Q: The target is a chitin-binding type-4 domain-containing protein from Sordariomycetidae fungi, paired with a 72-residue minibinder.

Target: MYKQISAAVLFAAGVSAHGRVMSPTPRPLGDAMKSACGNQVWNMQSSDSNGNIQTMAQIGTSQSDFDATKCHMWQCRGYQFDDATDASIQSFTPGQTVPFVVDVAAPHTGVANVSVIDLAANSVIGEALMSWDSYASTETGIKPGDENFNITIPSNLPPTCAGKGGCALQWWWDARSIDQTYMSCVDFVVAGASGSGSSPAPDPTAVAPTSSVPANVAPAASAPTAAASDDSPACTKRKTRRAFRA

Starting binder: MSEEELEEKMLELVKEKDYEKLVALIFESDNPFKEFNEMTKYVPFSDIEKFFELFVKRYKVYKKEQKKKKKK

This is the structural model for those sequences.
């Protein structure tokens, strides 16, 4: 019979959120990541490709073959561009709508975003293309829009994004309710770049519209903008006056 | 130092981008890895690799010292 093995069963039952991009095809795990992050970090990701960064960091810092400077663990969770394949490097055009499918294995309230990363500079280009102030919430459950959403490729990406290995889209989920962070990268080149090269100012329209949707529905709606100028100020916003306490 | 005062000091060091002192303060805590993980939530993406490198350097020494204490 087969009923077996719930082995490890319950080992850590319910403690892992686990998440990664399923589509577009994300950067794969491979030998370059093994060389940069070490055998045991590679094994962890090979066994559980949805695994979190905190576990990877703890494993890596305990191993002699781990090199933090080569691993770049917080960029694409240490996956290396040298492991990318023709199938994983996408070709986008400015303004293109790109559907994402993400696997979120269990709800654990946190925040998330999708951003364009300059891989060599290890920095975000412009503003996040989409952001969630509440993502995969344990109170509401995983919403369809948490796992299926569209992003729009900015029309003003710098020439760096025209070459392979210059830029990637990074889905980043900080499941801060359980102190676990997940990320996946989609490598891409953007076609038709005019070579303008200048860093454009962030385009406010590129961000605001899409990110507001999920937060909206609350009770009074339009909380953000609408015309609350009547009198429901409930002492609100007083600039938070050092709300973080200091 | 209370736990709140410690957190405030760590957050100030993040704002100052003084990761050497931040790591030093983390290793005065009872659980440096826990404090490191907490501070990664506030360190900017472009700085986090440097912060991690400094932490790893100190953690390797710390781990060796903890093994010596456990052998007693």
């Amino acid at each position: 019979m087969y009923k077996q093995i719930s082995a490890a069963v319950l080992f850590a039952a319910g403690v892992s959120a686990h998440g990664r991009v399923m589509s577009p095809t994300p950067r794969p795990l491979g030998d370059a990541m093994k060389s940069a992050c070490g055998n045991q970090v590679w094994n962890m990701q090979s066994s559980d490709s949805n695994g979190n960064i905190q576990t990877m960091a703890q494993i890596g810092t305990s191993q002699s073959d781990f090199d933090a400077t080569k691993c770049h663990m917080w960029q694409c969770r240490g996956y290396q561009f040298d492991d990318a394949t023709d199938a994983s490097i996408q070709s986008f055009t400015p303004g293109q709508t790109v559907p994402f499918v993400v696997d979120v294995a269990a709800p654990h309230t946190g925040v998330a975003n999708v951003s364009v990363i300059d891989l060599a500079a290890n920095s975000v280009i412009g503003e996040a293309l989409m952001s969630w102030d509440s993502y995969a919430s344990t109170e509401t459950g995983i919403k369809p829009g948490d796992e299926n959403f569209n992003i729009t490729i900015p029309s003003n990406l710098p020439p760096t994004c025209a070459g392979k290995g210059g830029c990637a889209l990074q889905w980043w989920w900080d499941a801060r309710s359980i102190d676990q962070t997940y990320m996946s990268c989609v490598d891409f080149v953007v076609a038709g770049a005019s070579g303008s090269g200048s860093s454009p100012a962030p385009d406010p329209t590129a961000v605001a519209p899409t990110s507001s949707v999920p937060a909206n529905v609350a009770p009074a709606a339009s909380a953000p903008t609408a015309a609350a100028s009547d009198d429901s100020p409930a002492c609100t916003k007083r600039k938070t006056r050092r709300a973080f306490r200091a | 130092m209370s736990e709140e005062e410690l957190e405030e000091k760590m957050l100030e060091l993040v704002k100052e981008k003084d990761y050497e002192k931040l790591v030093a303060l983390i290793f005065e805590s009872d659980n440096p890895f826990k404090e490191f993980n907490e501070m990664t939530k506030y360190v900017p993406f472009s700085d986090i690799e440097k912060f991690f490198e400094l932490f790893v350097k100190r953690y390797k020494v710390y781990k060796k010292e903890q093994k010596k204490k456990k052998k007693k």

Where does the binder sit?

A: Its third and fourth helices lie across target Trp74, a target helix carrying Ala57 and Thr61, and a strand carrying Asn122. All structures and binding effects here are computed, and only experiments could confirm them. Each round alters the parent sequence, meaning the best binder so far.

Q: Binder Ser46 grazes target Asn122, and Ile48 rests on target Trp74. Does binding rise after Ser46Pro + Ile48Gln?

A: No, it is predicted to fall. Gln48 leaves target Trp74, and binder Phe45 loses its backbone hydrogen bond to target Asn122. Lost hydrophobic contact or proline's backbone constraint could be responsible.

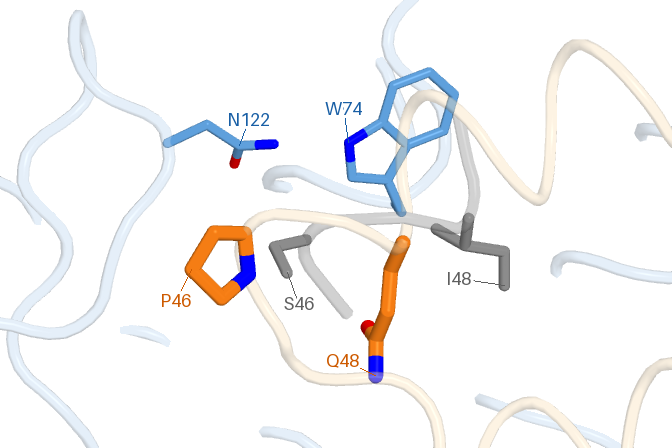
Ser46Pro + Ile48Gln near target Trp74 and Asn122, with old side chains gray, new ones orange and target residues blue. In every panel, a dashed line is a polar contact in that particular model; a bond that most other predictions lack is treated as absent in the text.

Q: Binder Phe45 lies against target Gln75, Ile117, Asn122 and Ser123. Should Phe45Asn + Ser46Tyr keep, gain or lose binding?

A: It is expected to lose binding. Asn45 holds no lasting contact, and Tyr46 only brushes target Asn122. A small amide probably cannot replace the ring's packing.

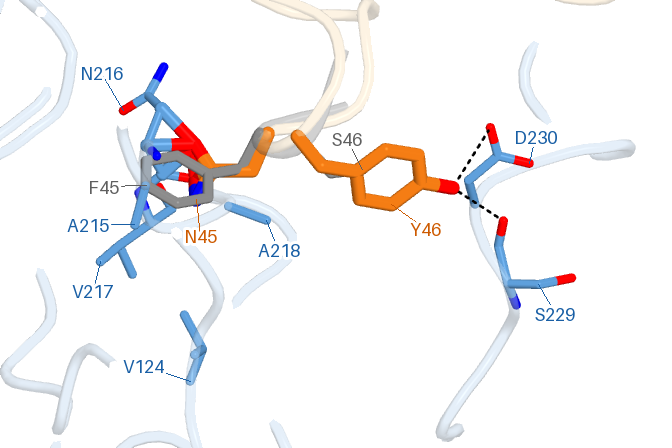
Phe45Asn + Ser46Tyr near target Val124 and Ala215 to Ala218, with the old binder overlaid on the new pose.

Q: Binder Phe33 covers target Ala57, Gln58 and Thr61, while Glu53 meets target Thr69. Does Phe33Asn + Glu53Trp disrupt association?

A: Yes, severely in the prediction. The binder cannot be placed reliably, so contacts cannot show which replacement matters.

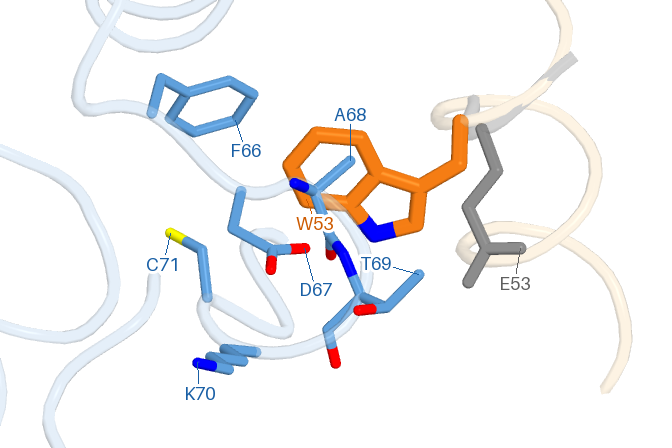
Glu53Trp, overlaid on the earlier pose, near target Phe66 to Cys71.

Q: Binder Glu38 sits near the like charge of target Asp179. Determine whether binding rises after Glu38Asn + Phe45Asn.

A: No, predicted binding falls. Asn38 just grazes target Arg241, and Asn45 target Asn122. Any relief from repulsion seems outweighed by losing the ring.

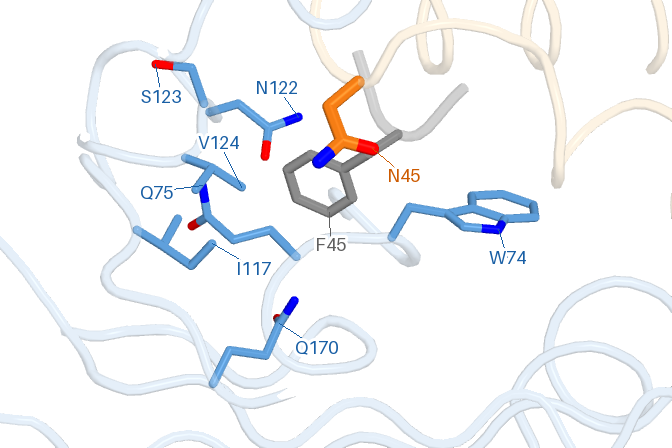
Phe45Asn near target Gln75, Ile117 and Asn122.

Q: Returning to the ring on the target helix and that same acid, should Phe33Tyr + Glu38Thr keep, gain or lose binding?

A: A loss is predicted. Tyr33 hydrogen-bonds to the backbone of target Gln54 but leaves Thr61, and Thr38 has no stable partner. The contacts do not clearly explain the decline.

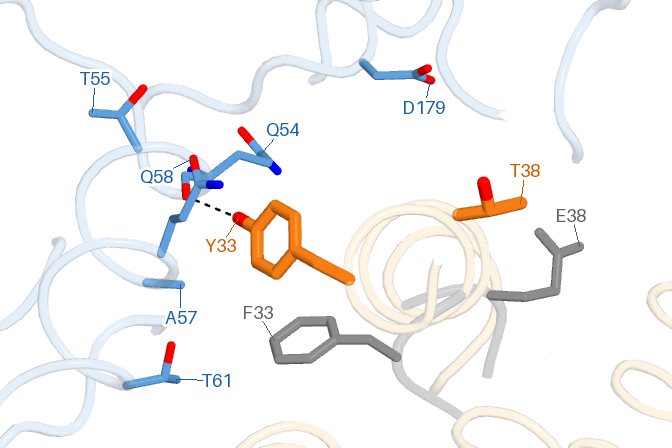
Phe33Tyr + Glu38Thr near target Gln54, Thr61 and Asp179.

Q: Does Phe45Met + Glu53Ile, at the positions facing target Asn122 and Thr69, disrupt association?

A: No, modelled association is about the same, and the starting binder remains the parent sequence. Met45 touches target Ile117 and Asn122, and Ile53 target Ala68 and Thr69. Methionine may preserve enough hydrophobic contact in this pose, or Ile53 may compensate.

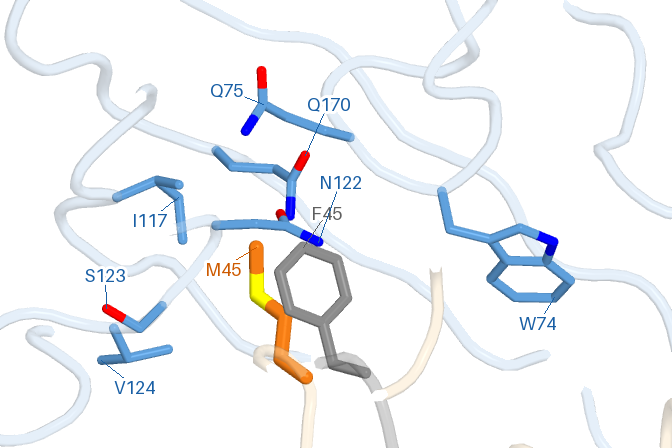
Phe45Met near target Ile117 and Asn122.

Q: Binder Tyr42 is free of the target, Glu49 hydrogen-bonds to target His72, Phe52 contacts target Ala57, Thr61, Phe66, Ala68 and Trp74, and Lys60 skims target Thr61 and Gln63. Does binding rise after Tyr42Glu + Glu49Asn + Phe52Trp + Lys60Tyr?

A: Yes, predicted binding rises, and this becomes the parent sequence. The pose is different: Asn49 hydrogen-bonds to target Asn122 and the Trp74 backbone, Trp52 nestles against target Ile53, Gln54, Trp74 and Thr181, and Tyr60 covers target Thr61, Phe66 and Ala68. The new rings plausibly bury more surface, though no single replacement can be credited.

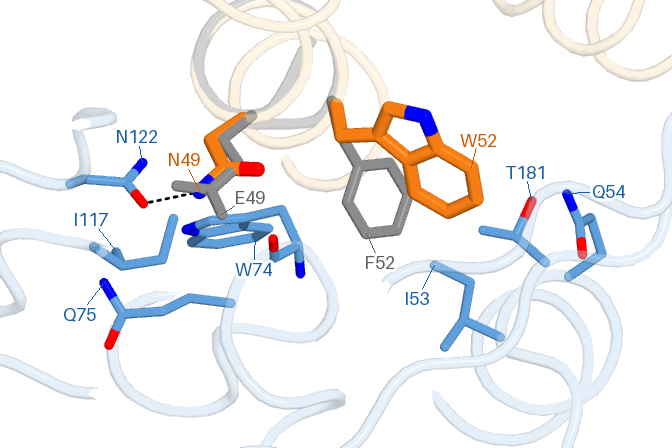
Phe52Trp + Glu49Asn near target Ile53, Trp74 and Asn122, with the old binder overlaid on the new pose.

Q: Binder Trp52 now occupies that patch, while Lys72 has no target partner. Should Trp52Leu + Lys72Leu keep, gain or lose binding?

A: A large loss is expected. Leu52 retains target Ile53 and Trp74 but not Gln54 or Thr181, and binder Tyr59 and Lys63 lose hydrogen bonds. Leucine is probably too small for the space.

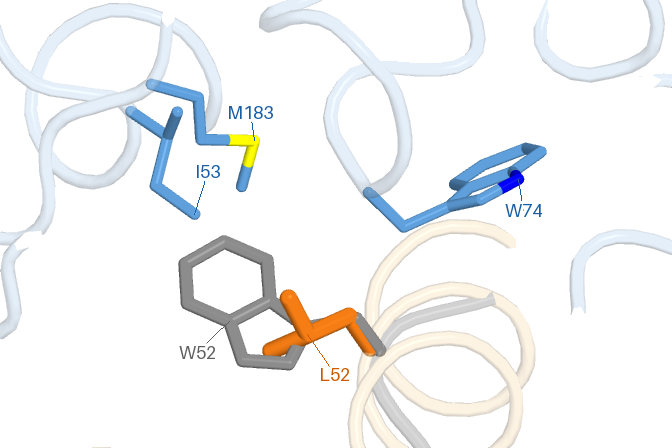
Trp52Leu near target Ile53, Trp74 and Met183, with the old binder overlaid.

Q: Binder Phe33 meets target Gln54, Ala57 and Gln58, Phe45 and Ile48 share target Trp172, and Asn49 links target Trp74 and Asn122. Does Phe33Leu + Phe45Arg + Ile48Val + Asn49Phe disrupt association?

A: Yes, predicted association is badly disrupted, and no dependable pose emerges. Removing rings and a hydrogen-bonding amide together may be too much, but their effects cannot be separated.

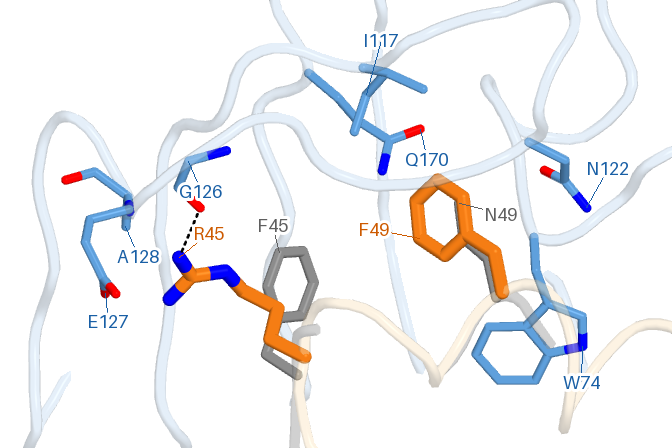
Asn49Phe + Phe45Arg near target Trp74, Asn122 and Gln170.

Q: Binder Phe45 contacts target Asn113, Val124 and Trp172, Glu53 target Trp74, and Tyr60 the target's Phe66 patch. Lys63 hydrogen-bonds to target Gln58 and Ser62. Does binding rise after Phe45Tyr + Glu53Tyr + Tyr60Trp + Lys63Tyr?

A: No, computed binding falls sharply. Tyr45 adds a hydrogen bond to target Gln170, but those from binder positions 59 and 63 vanish. The extra bulk may unseat the binder from the target helix.

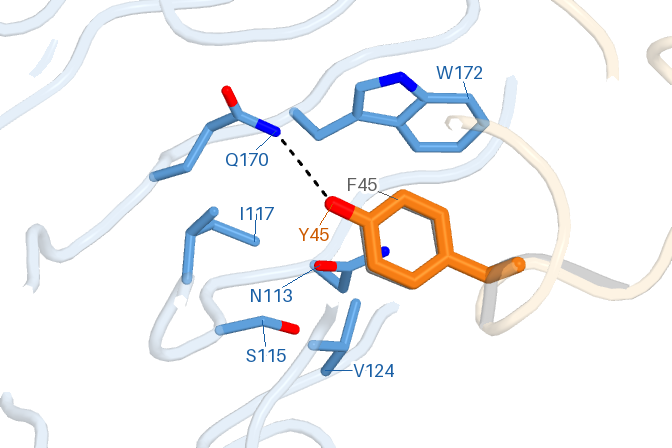
Phe45Tyr near target Asn113, Val124, Gln170 and Trp172.

Q: Phe45Met + Trp52Phe + Glu53Val + Lys63Ala alters binder residues touching target Trp172, Trp74 and Ser62. Should it keep, gain or lose binding?

A: It is expected to lose heavily. In a different pose, Met45 moves to target Ile117 and Asn122, Phe52 toward target Ala57 and Phe66, and Val53 to target Ala68, while Ala63 disengages. This resembles the starting arrangement, suggesting the smaller side chains cannot hold the newer one.

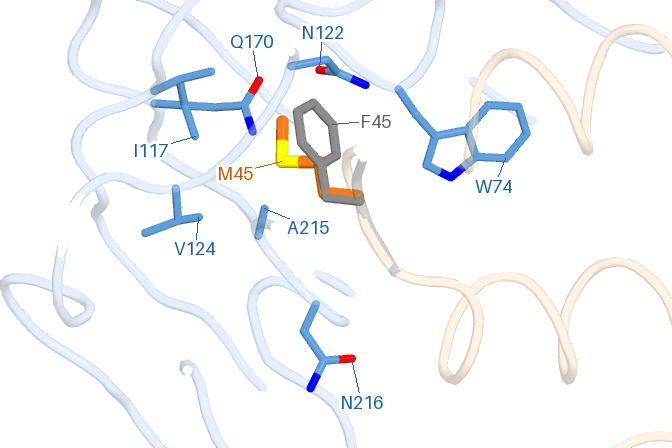
Phe45Met near target Ile117, Asn122 and Val124, with the old binder overlaid.

Q: Neither binder Pro32 nor Val61 consistently touches the target. Does Pro32Ile + Val61Ile disrupt association?

A: Yes, modelled association weakens. Neither isoleucine engages, yet the pose shifts and binder Lys63 loses its hydrogen bonds. The effect is presumably indirect.

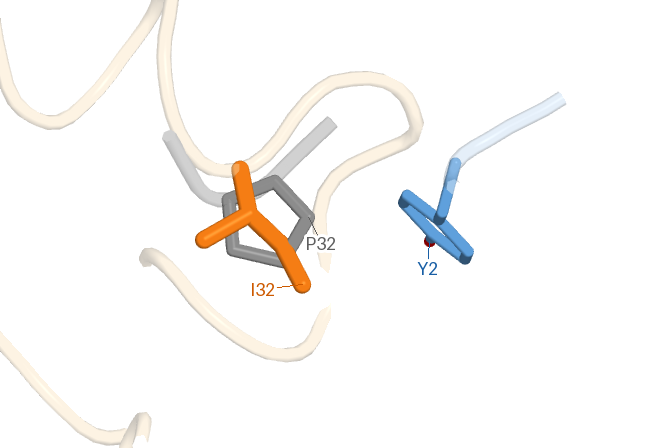
Pro32Ile near target Tyr2, with the old binder overlaid.

Q: Binder Tyr60 rests on target Thr61, Phe66 and Ala68, and Lys72 is unengaged. Determine whether binding rises after Tyr60Lys + Lys72Leu.

A: No, it is predicted to fall. Neither new residue keeps a contact, and the binder adopts another pose. The tyrosine ring probably helps anchor this end.

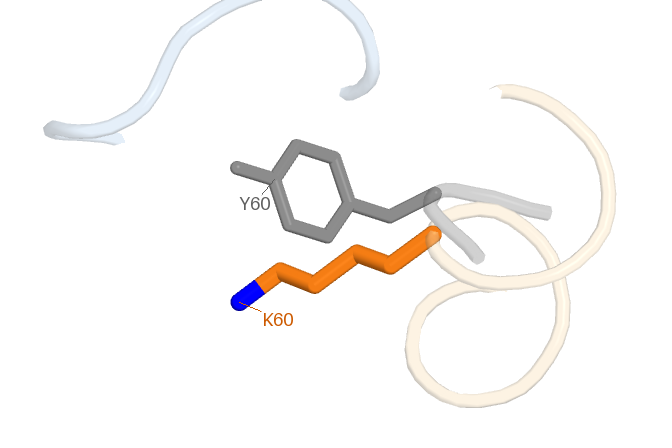
Tyr60Lys, with the old binder overlaid and no target residue close enough to draw.

Q: Binder Thr40 grazes target Asp174 and Arg176, Lys41 forms a salt bridge with target Asp179, and Val56 touches target Trp74. With that tyrosine also replaced, should Thr40Asp + Lys41Asn + Val56Ala + Tyr60Glu keep, gain or lose binding?

A: A loss is expected. The salt bridge goes, Ala56 moves to target Ala68 and Thr69, and Asp40 and Glu60 approach target Asp174 and Asp67, respectively. Repulsion between acids likely contributes.

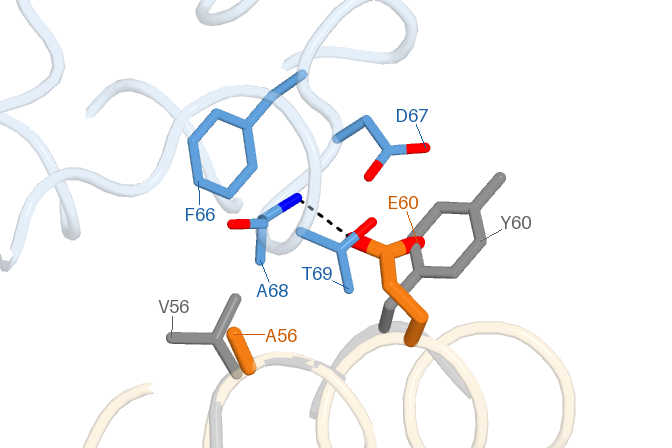
Tyr60Glu + Val56Ala near target Phe66 to Thr69, with the old binder overlaid.

Q: Binder Phe45 spans target Asn113, Val124 and Trp172, while Lys71 has no regular partner. Does Phe45Met + Lys71Leu disrupt association?

A: Yes, a large disruption is predicted. Met45 keeps only target Trp172, and Leu71 stays unengaged. Methionine was tolerated in the starting pose, but position 45 now faces a different patch that seems to prefer a ring.

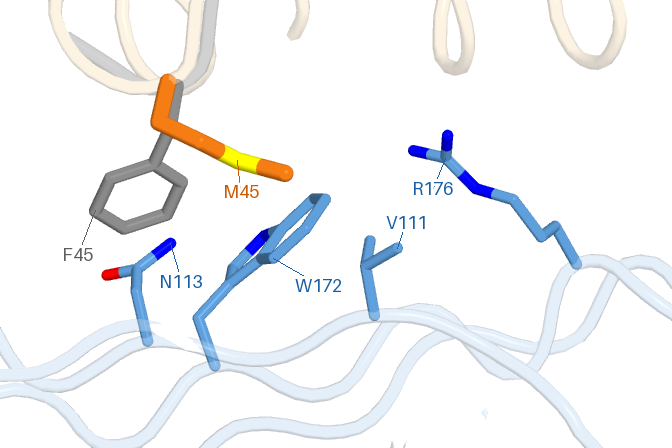
Phe45Met near target Asn113 and Trp172, with the old binder overlaid.

Q: Binder Tyr59, like Lys63, hydrogen-bonds to target Gln58. Changing both, along with the rings on target Trp172 and Phe66, does binding rise after Phe45Leu + Tyr59His + Tyr60Arg + Lys63Arg?

A: No, computed binding falls. Leu45 slides to target Asn122 and Ser123, and Arg60 hydrogen-bonds to the backbone of target Gln63 and Phe66. That apparently cannot offset the lost ring packing and the hydrogen bonds missing at His59 and Arg63.

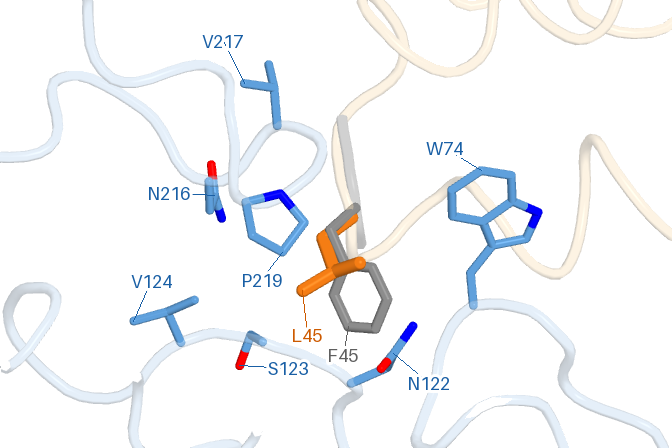
Phe45Leu near target Asn122, Ser123 and Val124, with the old binder overlaid.

Q: Binder Thr40 lightly touches target Asp174 and Arg176, as Ser46 does target Val124. Should Thr40Ile + Ser46Gln keep, gain or lose binding?

A: It is expected to gain binding, and both replacements enter the parent sequence. Gln46 settles against target Val124, Ile40 only brushes target Arg176, and binder Tyr60 gains a hydrogen bond to the backbone of target Gln63. Glutamine's longer reach may help, though its effect is not isolated.

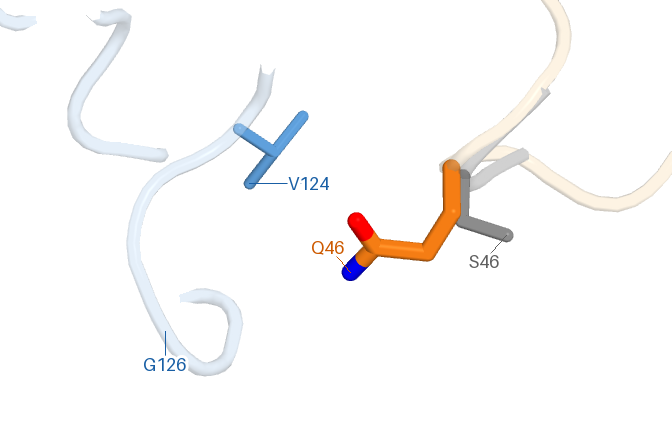
Ser46Gln near target Val124 and Gly126, with the old binder overlaid.

Q: Binder Asp30 sits in a loop with no lasting target contact, and Ile40 skims target Arg176. Does Asp30Tyr + Ile40Tyr disrupt association?

A: Yes, predicted association suffers greatly. Tyr40 reaches target Trp74 and hydrogen-bonds to target Gln54, Asp174 and Thr181, but binder Phe33 leaves target Gln54 and Trp52 leaves target Ile53. The new ring may crowd the patch that Trp52 uses.

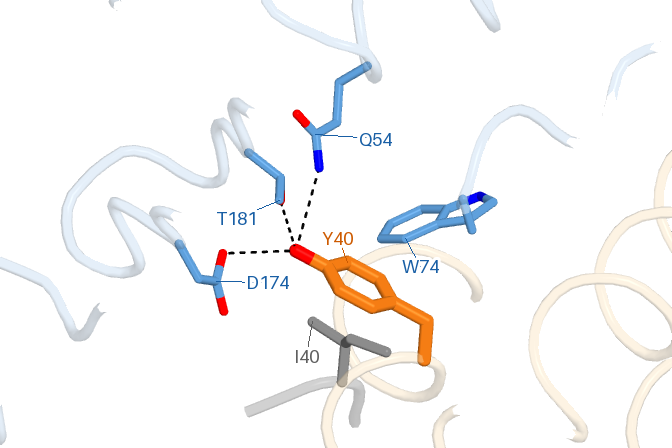
Ile40Tyr near target Gln54, Trp74, Asp174 and Thr181.

Q: Which design is best overall?

A: The one carrying Thr40Ile + Tyr42Glu + Ser46Gln + Glu49Asn + Phe52Trp + Lys60Tyr, which is predicted to bind far better than the start, with a confidently modelled interface.

Final binder: MSEEELEEKMLELVKEKDYEKLVALIFESDNPFKEFNEMIKEVPFQDINKFWELFVKRYYVYKKEQKKKKKK

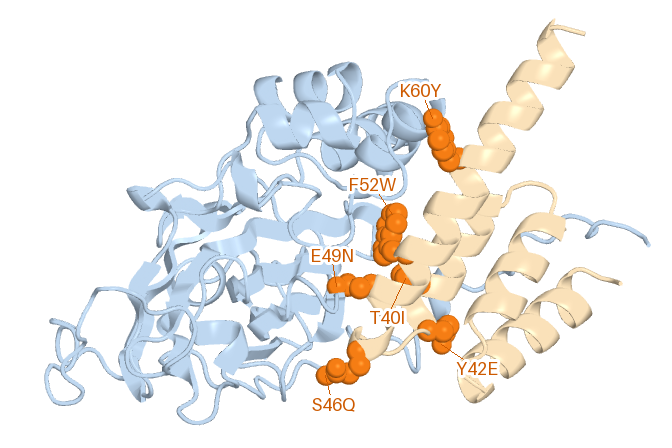
The final complex, with the target pale blue, the binder pale orange and side chains that differ from the start as orange spheres.

Q: What does this target want from a binder?

A: The predictions favor aromatic side chains spaced along the binder's fourth helix: Phe45 on target Asn113, Val124 and Trp172, Trp52 on target Ile53, Gln54 and Trp74, and Tyr60 on target Thr61, Phe66 and Ala68. Binder Phe33, Ile48 and Val56 add hydrophobic packing, and Gln46 reaches target Val124.

They also favor polar links around those rings, from binder Asn49 to target Asn122, Tyr59 to target Gln58, Lys63 to target Gln58 and Ser62, and Lys41 to target Asp179.

They disfavor variants that shrink the aromatic anchors, put acids near target Asp67 or Asp174, or place a bulky ring at binder position 40. These lessons are inferred from combined replacements, but one pattern recurs: new hydrogen bonds do not rescue predicted binding when established contacts are displaced.